Fitting a nanobody to a charged site on a DUF2007 protein

How does a binder grip a surface where positive and negative charges lie side by side? This site, on a DUF2007 domain-containing protein from Streptosporangiales, sets a helix rich in basic residues beside loops bearing aspartates. Covering such groups strips away their water, a cost that must be repaid through charge pairing, hydrogen bonds and close packing.

Target sequence: MDAIMMLGWLLEHDVNALIRVDAERGGIRPWTFHASGGPQDDRWTVRADAYSAEECLQQVRKALRAHGLDLPEQGS

Starting nanobody: QVQLVESGGGLVQAGGSLRLSCAASGSTSSISWNGWYRQAPGKERELVAAIVIKDGETYYADSVKGRFTISRDNAKNTVYLQMNSLKPEDTAVYYCAAILRGSLRRYWGQGTQVTVSS

Modelled complex:
Amino acid sequence: MDAIMMLGWLLEHDVNALIRVDAERGGIRPWTFHASGGPQDDRWTVRADAYSAEECLQQVRKALRAHGLDLPEQGS
Amino acid sequence: QVQLVESGGGLVQAGGSLRLSCAASGSTSSISWNGWYRQAPGKERELVAAIVIKDGETYYADSVKGRFTISRDNAKNTVYLQMNSLKPEDTAVYYCAAILRGSLRRYWGQGTQVTVSS
Repeated sequence: MDAIMMLGWLLEHDVNALIRVDAERGGIRPWTFHASGGPQDDRWTVRADAYSAEECLQQVRKALRAHGLDLPEQGS
Repeated sequence: QVQLVESGGGLVQAGGSLRLSCAASGSTSSISWNGWYRQAPGKERELVAAIVIKDGETYYADSVKGRFTISRDNAKNTVYLQMNSLKPEDTAVYYCAAILRGSLRRYWGQGTQVTVSS
């Protein structure tokens, strides 16, 4: 699953998410993922920081699974 | 609908062990994920350990890695947290949580107190 399809899936499930690169952090994990979701009385958040976009997506899947979100393996 | 009931909390000396249990009832075949959270007074509730039912993959907070183990007995619909080498900073109310397949809503137990004395 690529990043755009992942963000689309999260939107369909009422999850706020962003993937960001900070050029000023080039040597210190410049790729960041943030997500938040859940009902107003039970909100959750997830963050991952990585050296590359590929590592970031891998960490995102792991972080989401740790919080009970199991992304589909293929783009749907 | 699921209901979760924690047990096994209590008072223990530092260095000791406790095993928490969380029995699930209701639509238990739909449970896709279990987690243990804890909340100390004045702090936010934090994820301690989680298990994905589909493949058994586990996740741990850095503060408990190597000391705590999450496991699940699928036949009994019960998830466990084995807590070893307990420290005073582990003192908190521990909550069991579950997510059902197709939902992002977490179902919570009522919590069990763990107190670790020095």

All structures and outcomes are computed rather than measured, each effect reflecting how a prediction rates the interface. Numbering runs sequentially along each chain and follows no antibody scheme. Mutations are always in the binder, and each variant is compared with the reference, the best design so far.

1. Q: In CDR2, Asp55 forms a salt bridge with target Arg65, while Arg105 in CDR3 only grazes target Pro39. What do Asp55Tyr and Arg105Thr do together? A: The variant ranks worse, and the starting design remains the reference. No reliable pose emerges. Losing the salt bridge is a plausible cause, but the two mutations are not separated here.

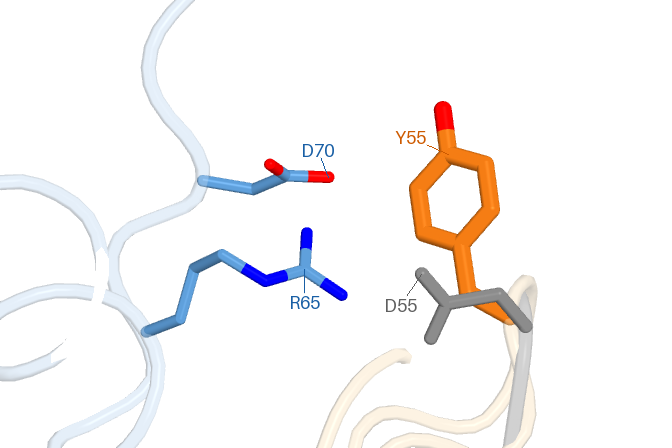
Asp55Tyr is overlaid on the reference pose, with the old side chain gray, the new one orange, and target Arg65 and Asp70 blue. In every panel, a dashed line is a polar contact in that particular model; a bond that most other predictions lack is treated as absent in the text.

2. Q: Leu104 in CDR3 rests against target His13 and Leu69. How does Leu104Met fare? A: Predicted binding is essentially unchanged, and leucine stays. The methionine cannot be placed with confidence, though one nonpolar side chain may simply stand in for another of similar size.

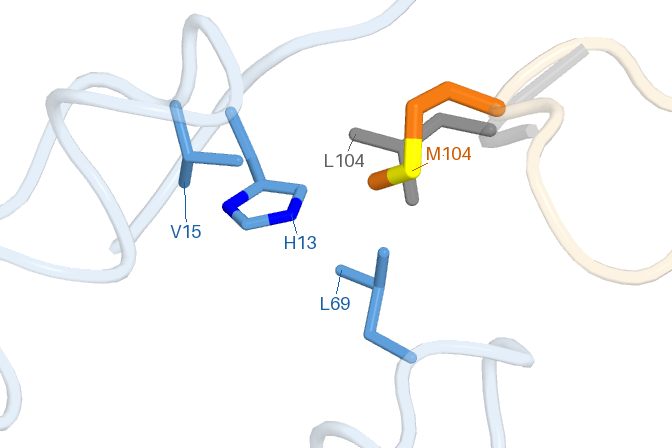
Leu104Met is shown with target His13, Val15 and Leu69.

3. Q: Tyr59 in CDR2 lies along the target helix at Lys62, Arg65 and Ala66, and hydrogen-bonds to that arginine. What follows from Tyr59Arg? A: Computed binding goes down. The new pose is uncertain, but trading an aromatic ring for a positive charge beside two basic residues probably costs packing and adds repulsion.

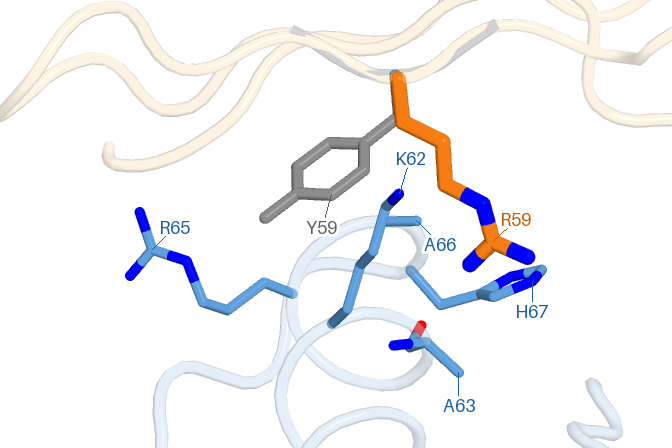
Tyr59Arg is overlaid on the reference pose near target Lys62, Arg65 and Ala66.

4. Q: Asp55Ser puts a small, neutral side chain in place of the acid paired with target Arg65. What is the effect? A: It is expected to hurt. There is no dependable structure to inspect, but both variants lacking Asp55 fall behind, which suggests that its negative charge matters.

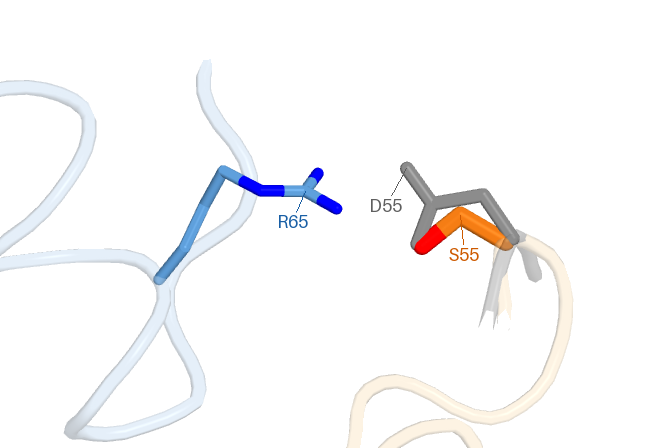
Asp55Ser is overlaid on the reference pose beside target Arg65.

5. Q: Trp33 in CDR1 covers target Ala66, His67 and Gly68 and hydrogen-bonds to the backbone of Arg65 and Ala66. Glu57 in CDR2 pairs with target Arg65. What comes of Trp33Thr with Glu57Gly? A: The variant ranks about the same and is not kept. Thr33 touches only target Ala66, and Gly57 has no steady partner. Binder Ala50, Tyr59 and Ile99 gain contacts with the helix while Leu47 loses its own, so repacking may offset what is removed.

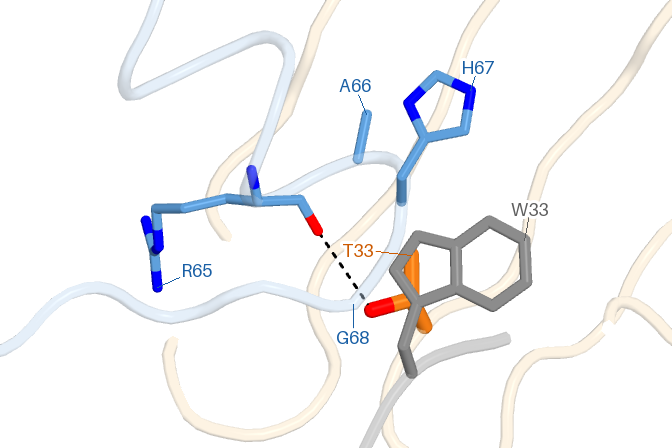
Trp33Thr is shown with target Arg65, Ala66, His67 and Gly68.

6. Q: Arg106 in CDR3 forms a salt bridge with target Asp42, hydrogen-bonds to the backbone of Asp42 and Arg43, and leans on Trp44. Binder Arg105 brushes target Pro39. What about Arg105Met with Arg106Glu? A: The predicted effect is negative. The binder's placement is unresolved, but a glutamate facing target Asp42 would probably be repelled. The methionine's share is unknown.

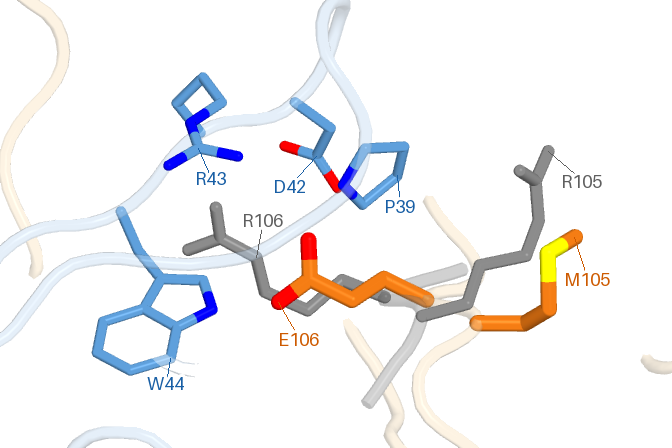
Arg105Met and Arg106Glu are overlaid on the reference pose near target Pro39, Asp42, Arg43 and Trp44.

7. Q: Arg106Gly, on its own, removes the side chain that reaches target Asp42, Arg43 and Trp44. Where does it rank? A: It ranks worse, with no trustworthy pose. Since no negative charge is introduced, the loss of arginine's contacts may be enough, although glycine could also loosen the loop.

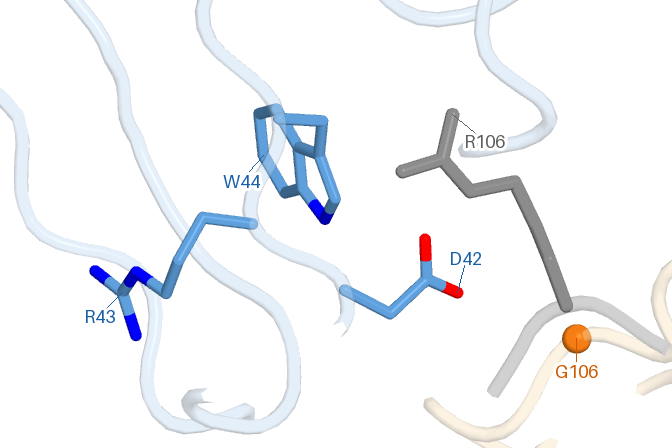
Arg106Gly is overlaid on the reference pose near target Asp42, Arg43 and Trp44.

8. Q: Glutamine can donate hydrogen bonds but carries no charge. How does Arg106Gln do against the same target residues? A: Predicted binding is reduced, so Arg106 stays. The geometry is again uncertain. Taken together, the replacements suggest that this spot favors arginine's combination of reach, positive charge and hydrogen-bond donors.

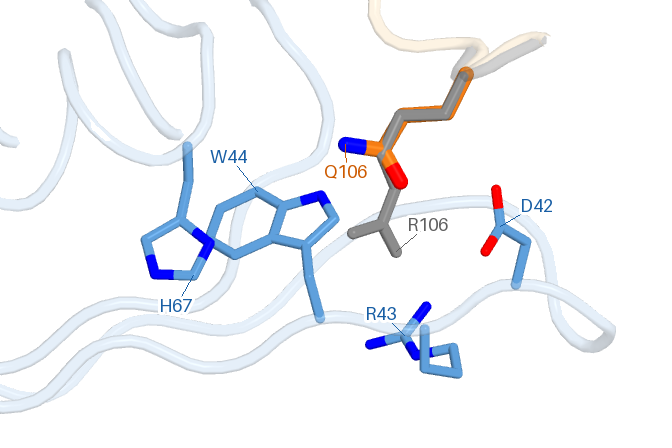
Arg106Gln is overlaid on the reference pose near target Asp42, Arg43, Trp44 and His67.

9. Q: Trp33 sits over the end of the target helix, from Arg65 to Gly68, and Tyr59 contacts target Lys62, Arg65 and Ala66. What happens with Trp33Arg and Tyr59Phe? A: The variant ranks far better and becomes the reference. Arg33 keeps a hydrogen bond to the target Arg65 backbone and contact with Gly68, and adds a salt bridge to Asp70, despite lying near Arg65's like charge. Phe59 lies against target Lys62, Ala63 and Ala66. Binder Tyr37 gains a hydrogen bond to target His67 as nearby packing shifts. The new charge pair and the nonpolar ring may both contribute, and this comparison cannot divide the credit.

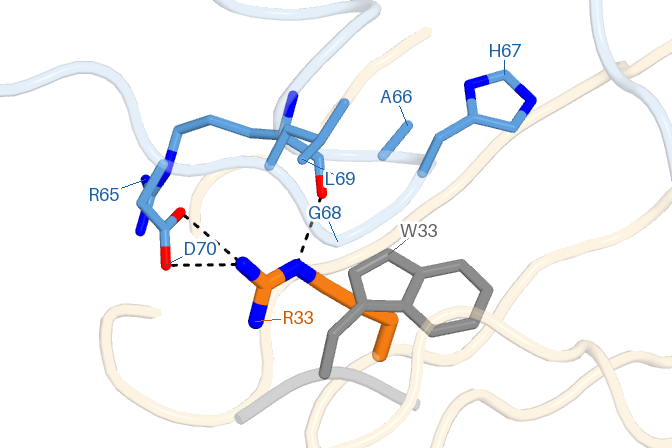
Trp33Arg is shown with the target stretch from Arg65 to Asp70.

10. Q: Phe59 now meets target Lys62, Ala63 and Ala66. What does Phe59Asn do? A: Computed binding goes down. Asn59 reaches only target Lys62, and the bond between binder Tyr37 and target His67 disappears. A short polar amide seems a poor cover for the alanine methyl groups on this helix.

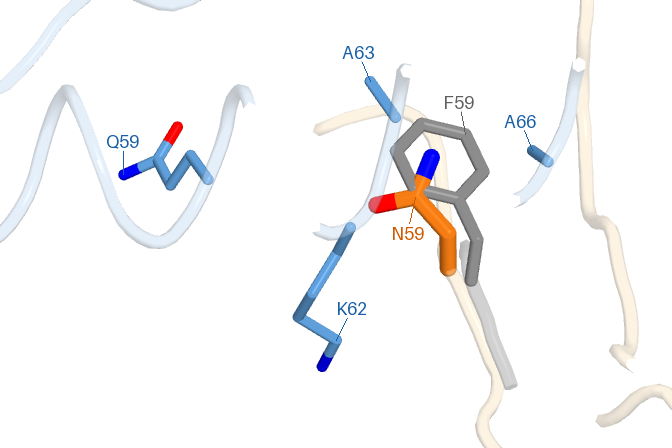
Phe59Asn is shown with target Gln59, Lys62, Ala63 and Ala66.

11. Q: In this reference, Glu57 forms salt bridges with target Arg61 and Arg65 and touches Lys62. How does Glu57Leu fare? A: Predicted binding is greatly reduced, and no convincing pose is found. Leucine probably puts nonpolar bulk among positive charges without compensating them. Glycine was tolerated here alongside Trp33Thr, so the penalty may depend on that bulk or on the surrounding design as well as on the lost charge.

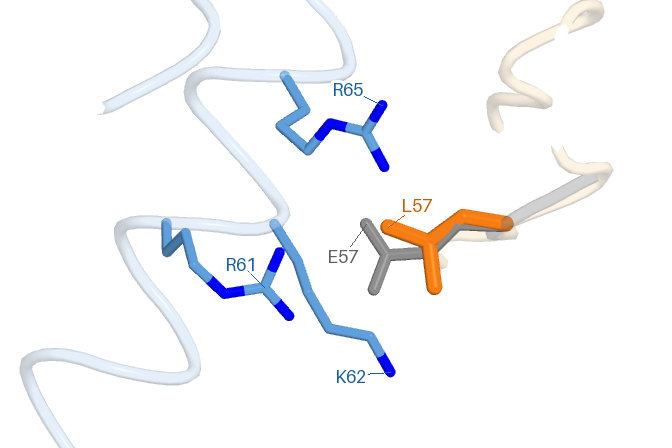
Glu57Leu is overlaid on the reference pose near target Arg61, Lys62 and Arg65.

12. Q: Leu104 currently touches target Gly68 and Leu69. What is the effect of moving its branch point with Leu104Ile? A: The predicted effect is positive, and this variant becomes the reference. Ile104 contacts a different target loop, at Gly38 and Pro39. Binder Phe59 exchanges target Ala66 for target Gln59, which also gains hydrogen bonds with the binder's Lys65 and Tyr60 backbone. Such distant changes suggest that the whole nanobody settles a little differently.

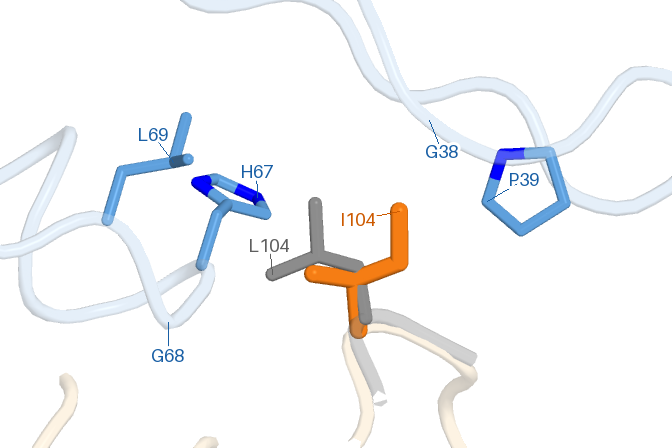
Leu104Ile is shown with target Gly38, Pro39, Gly68 and Leu69.

13. Q: Val52 in CDR2 sits against target Arg65. What does the extra carbon of Val52Ile do? A: Computed binding goes up, and Ile52 is carried forward. It still contacts target Arg65, while binder Arg33 gains contact with target Ala66 and no longer lies close to the charge of Arg65. Fuller packing may hold the two arginines in a less repulsive arrangement.

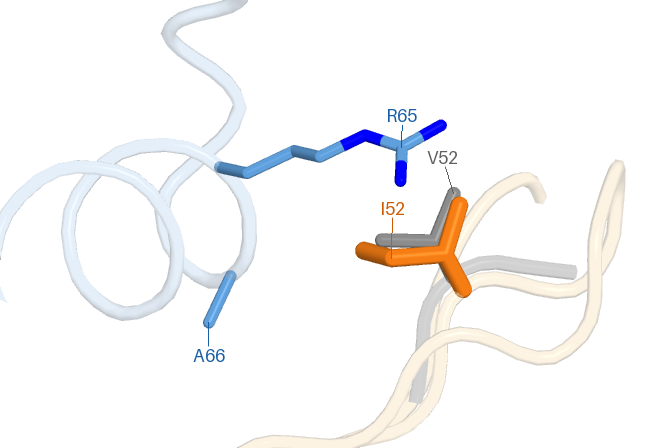
Val52Ile is shown with target Arg65 and Ala66.

14. Q: Phe59 rests on target Gln59, Lys62 and Ala63, and Ile99 in CDR3 on target His67. What follows from Phe59Asn with Ile99Tyr? A: The pair ranks far worse and gives no reliable pose. The earlier result with asparagine makes it a suspect, but either mutation could contribute.

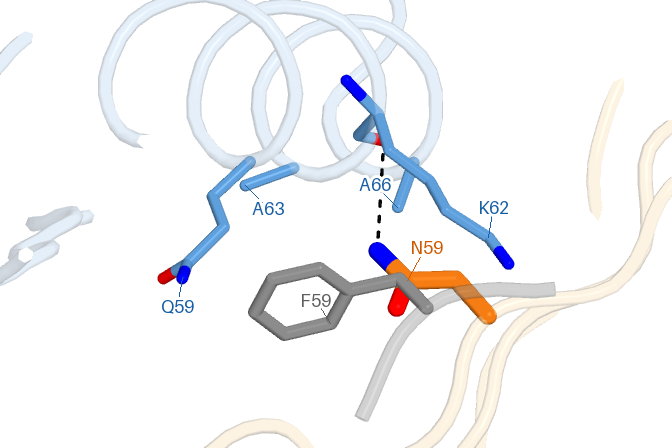
Phe59Asn is shown beside target Gln59, Lys62, Ala63 and Ala66.

15. Q: What does Ile99Tyr do alone, where isoleucine touches target His67? A: It is expected to hurt, so isoleucine stays. Tyr99 touches the same histidine, and the contacts do not explain the drop.

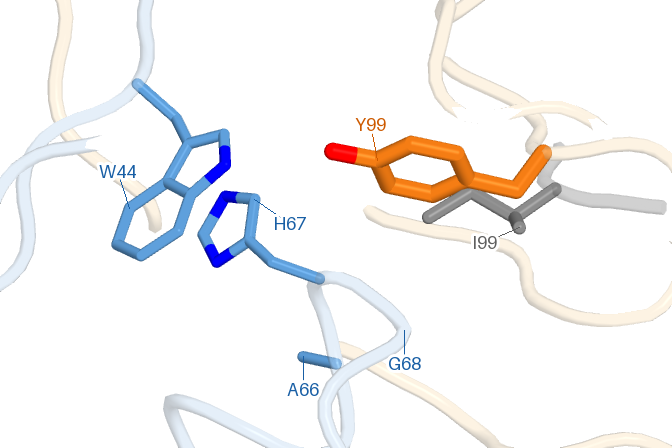
Ile99Tyr is shown with target Trp44, Ala66, His67 and Gly68.

16. Q: And what of Phe59Asn alone, replacing the ring on target Gln59, Lys62 and Ala63? A: Computed binding goes down sharply, leaving the pose in doubt. This mutation is therefore sufficient for a large predicted loss without Tyr99. It falls behind in two different references, probably because the ring's broad contact with the helix is gone.

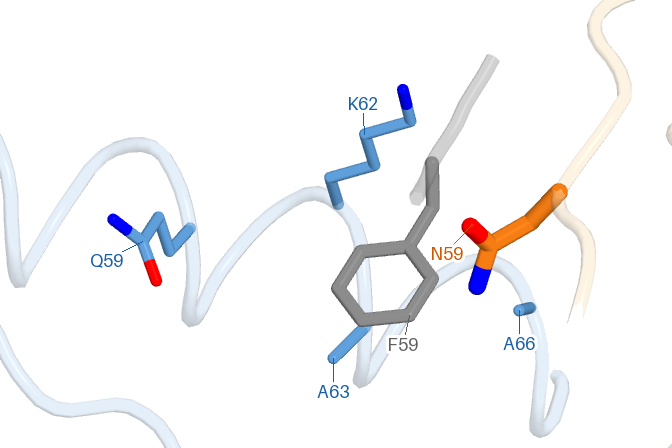
Phe59Asn is drawn with target Gln59, Lys62, Ala63 and Ala66.

17. Q: Arg33 pairs with target Asp70, hydrogen-bonds to the Arg65 backbone and touches Ala66 and Gly68. What happens when Arg33Trp restores the starting residue? A: The variant ranks far worse and cannot be placed reliably. This isolates arginine's advantage over tryptophan in the present design, plausibly through the salt bridge, which neither tryptophan nor the earlier threonine can form.

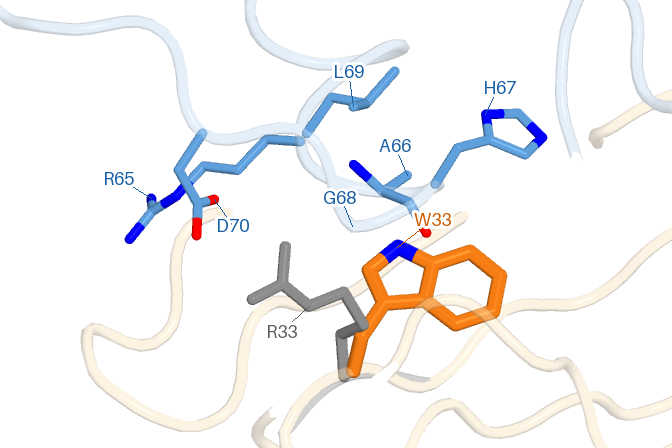
Arg33Trp is overlaid on the reference pose near target Arg65, Ala66, Gly68 and Asp70.

18. Q: Ala50 in CDR2 touches target Ala66. How does the larger side chain of Ala50Leu fare? A: The predicted effect is strongly negative, and alanine stays. With no dependable pose, the likely explanation is crowding: where two alanines meet, leucine may push the surfaces apart.

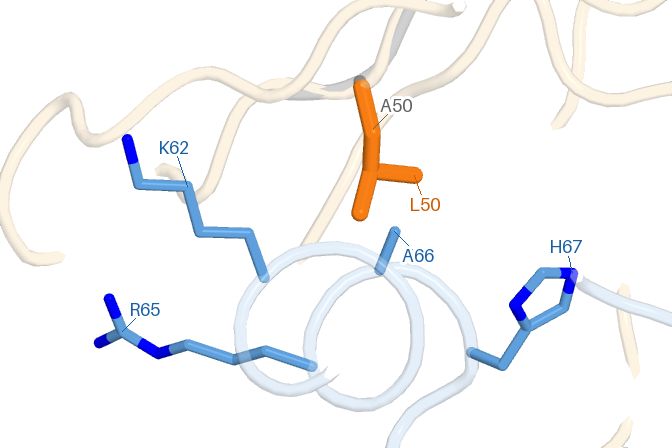
Ala50Leu is overlaid on the reference pose near target Lys62, Arg65, Ala66 and His67.

The best design overall is variant 13, carrying Trp33Arg, Val52Ile, Tyr59Phe and Leu104Ile. It ranks far better than the start, and its interface is predicted with moderate confidence.

Final sequence: QVQLVESGGGLVQAGGSLRLSCAASGSTSSISRNGWYRQAPGKERELVAAIIIKDGETFYADSVKGRFTISRDNAKNTVYLQMNSLKPEDTAVYYCAAILRGSIRRYWGQGTQVTVSS

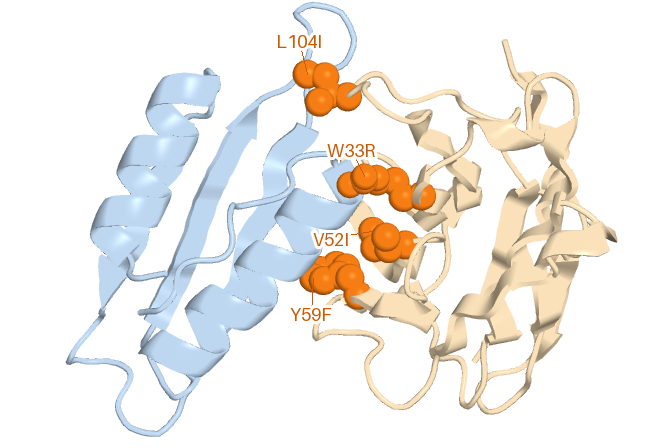
The whole final complex is shown with the target pale blue, the binder pale orange and the side chains that differ from the start as orange spheres.

What, then, does this target want from a binder? The predictions favor charges matched patch by patch. Binder Arg33 meets target Asp70, and binder Arg106 engages target Asp42 and the neighboring backbone. Acidic side chains at binder positions 55 and 57 face target Arg65, with Glu57 also reaching target Arg61.

Around those charges, the predictions favor nonpolar side chains of the proper size and shape: phenylalanine at binder position 59 along the helix, isoleucine at 52, 99 and 104, and a small alanine at 50. They disfavor removing the charge at 55 or 106, returning to tryptophan at 33, putting leucine at 50 or 57, enlarging 99 to tyrosine, and replacing the ring at 59 with a short polar or positively charged side chain.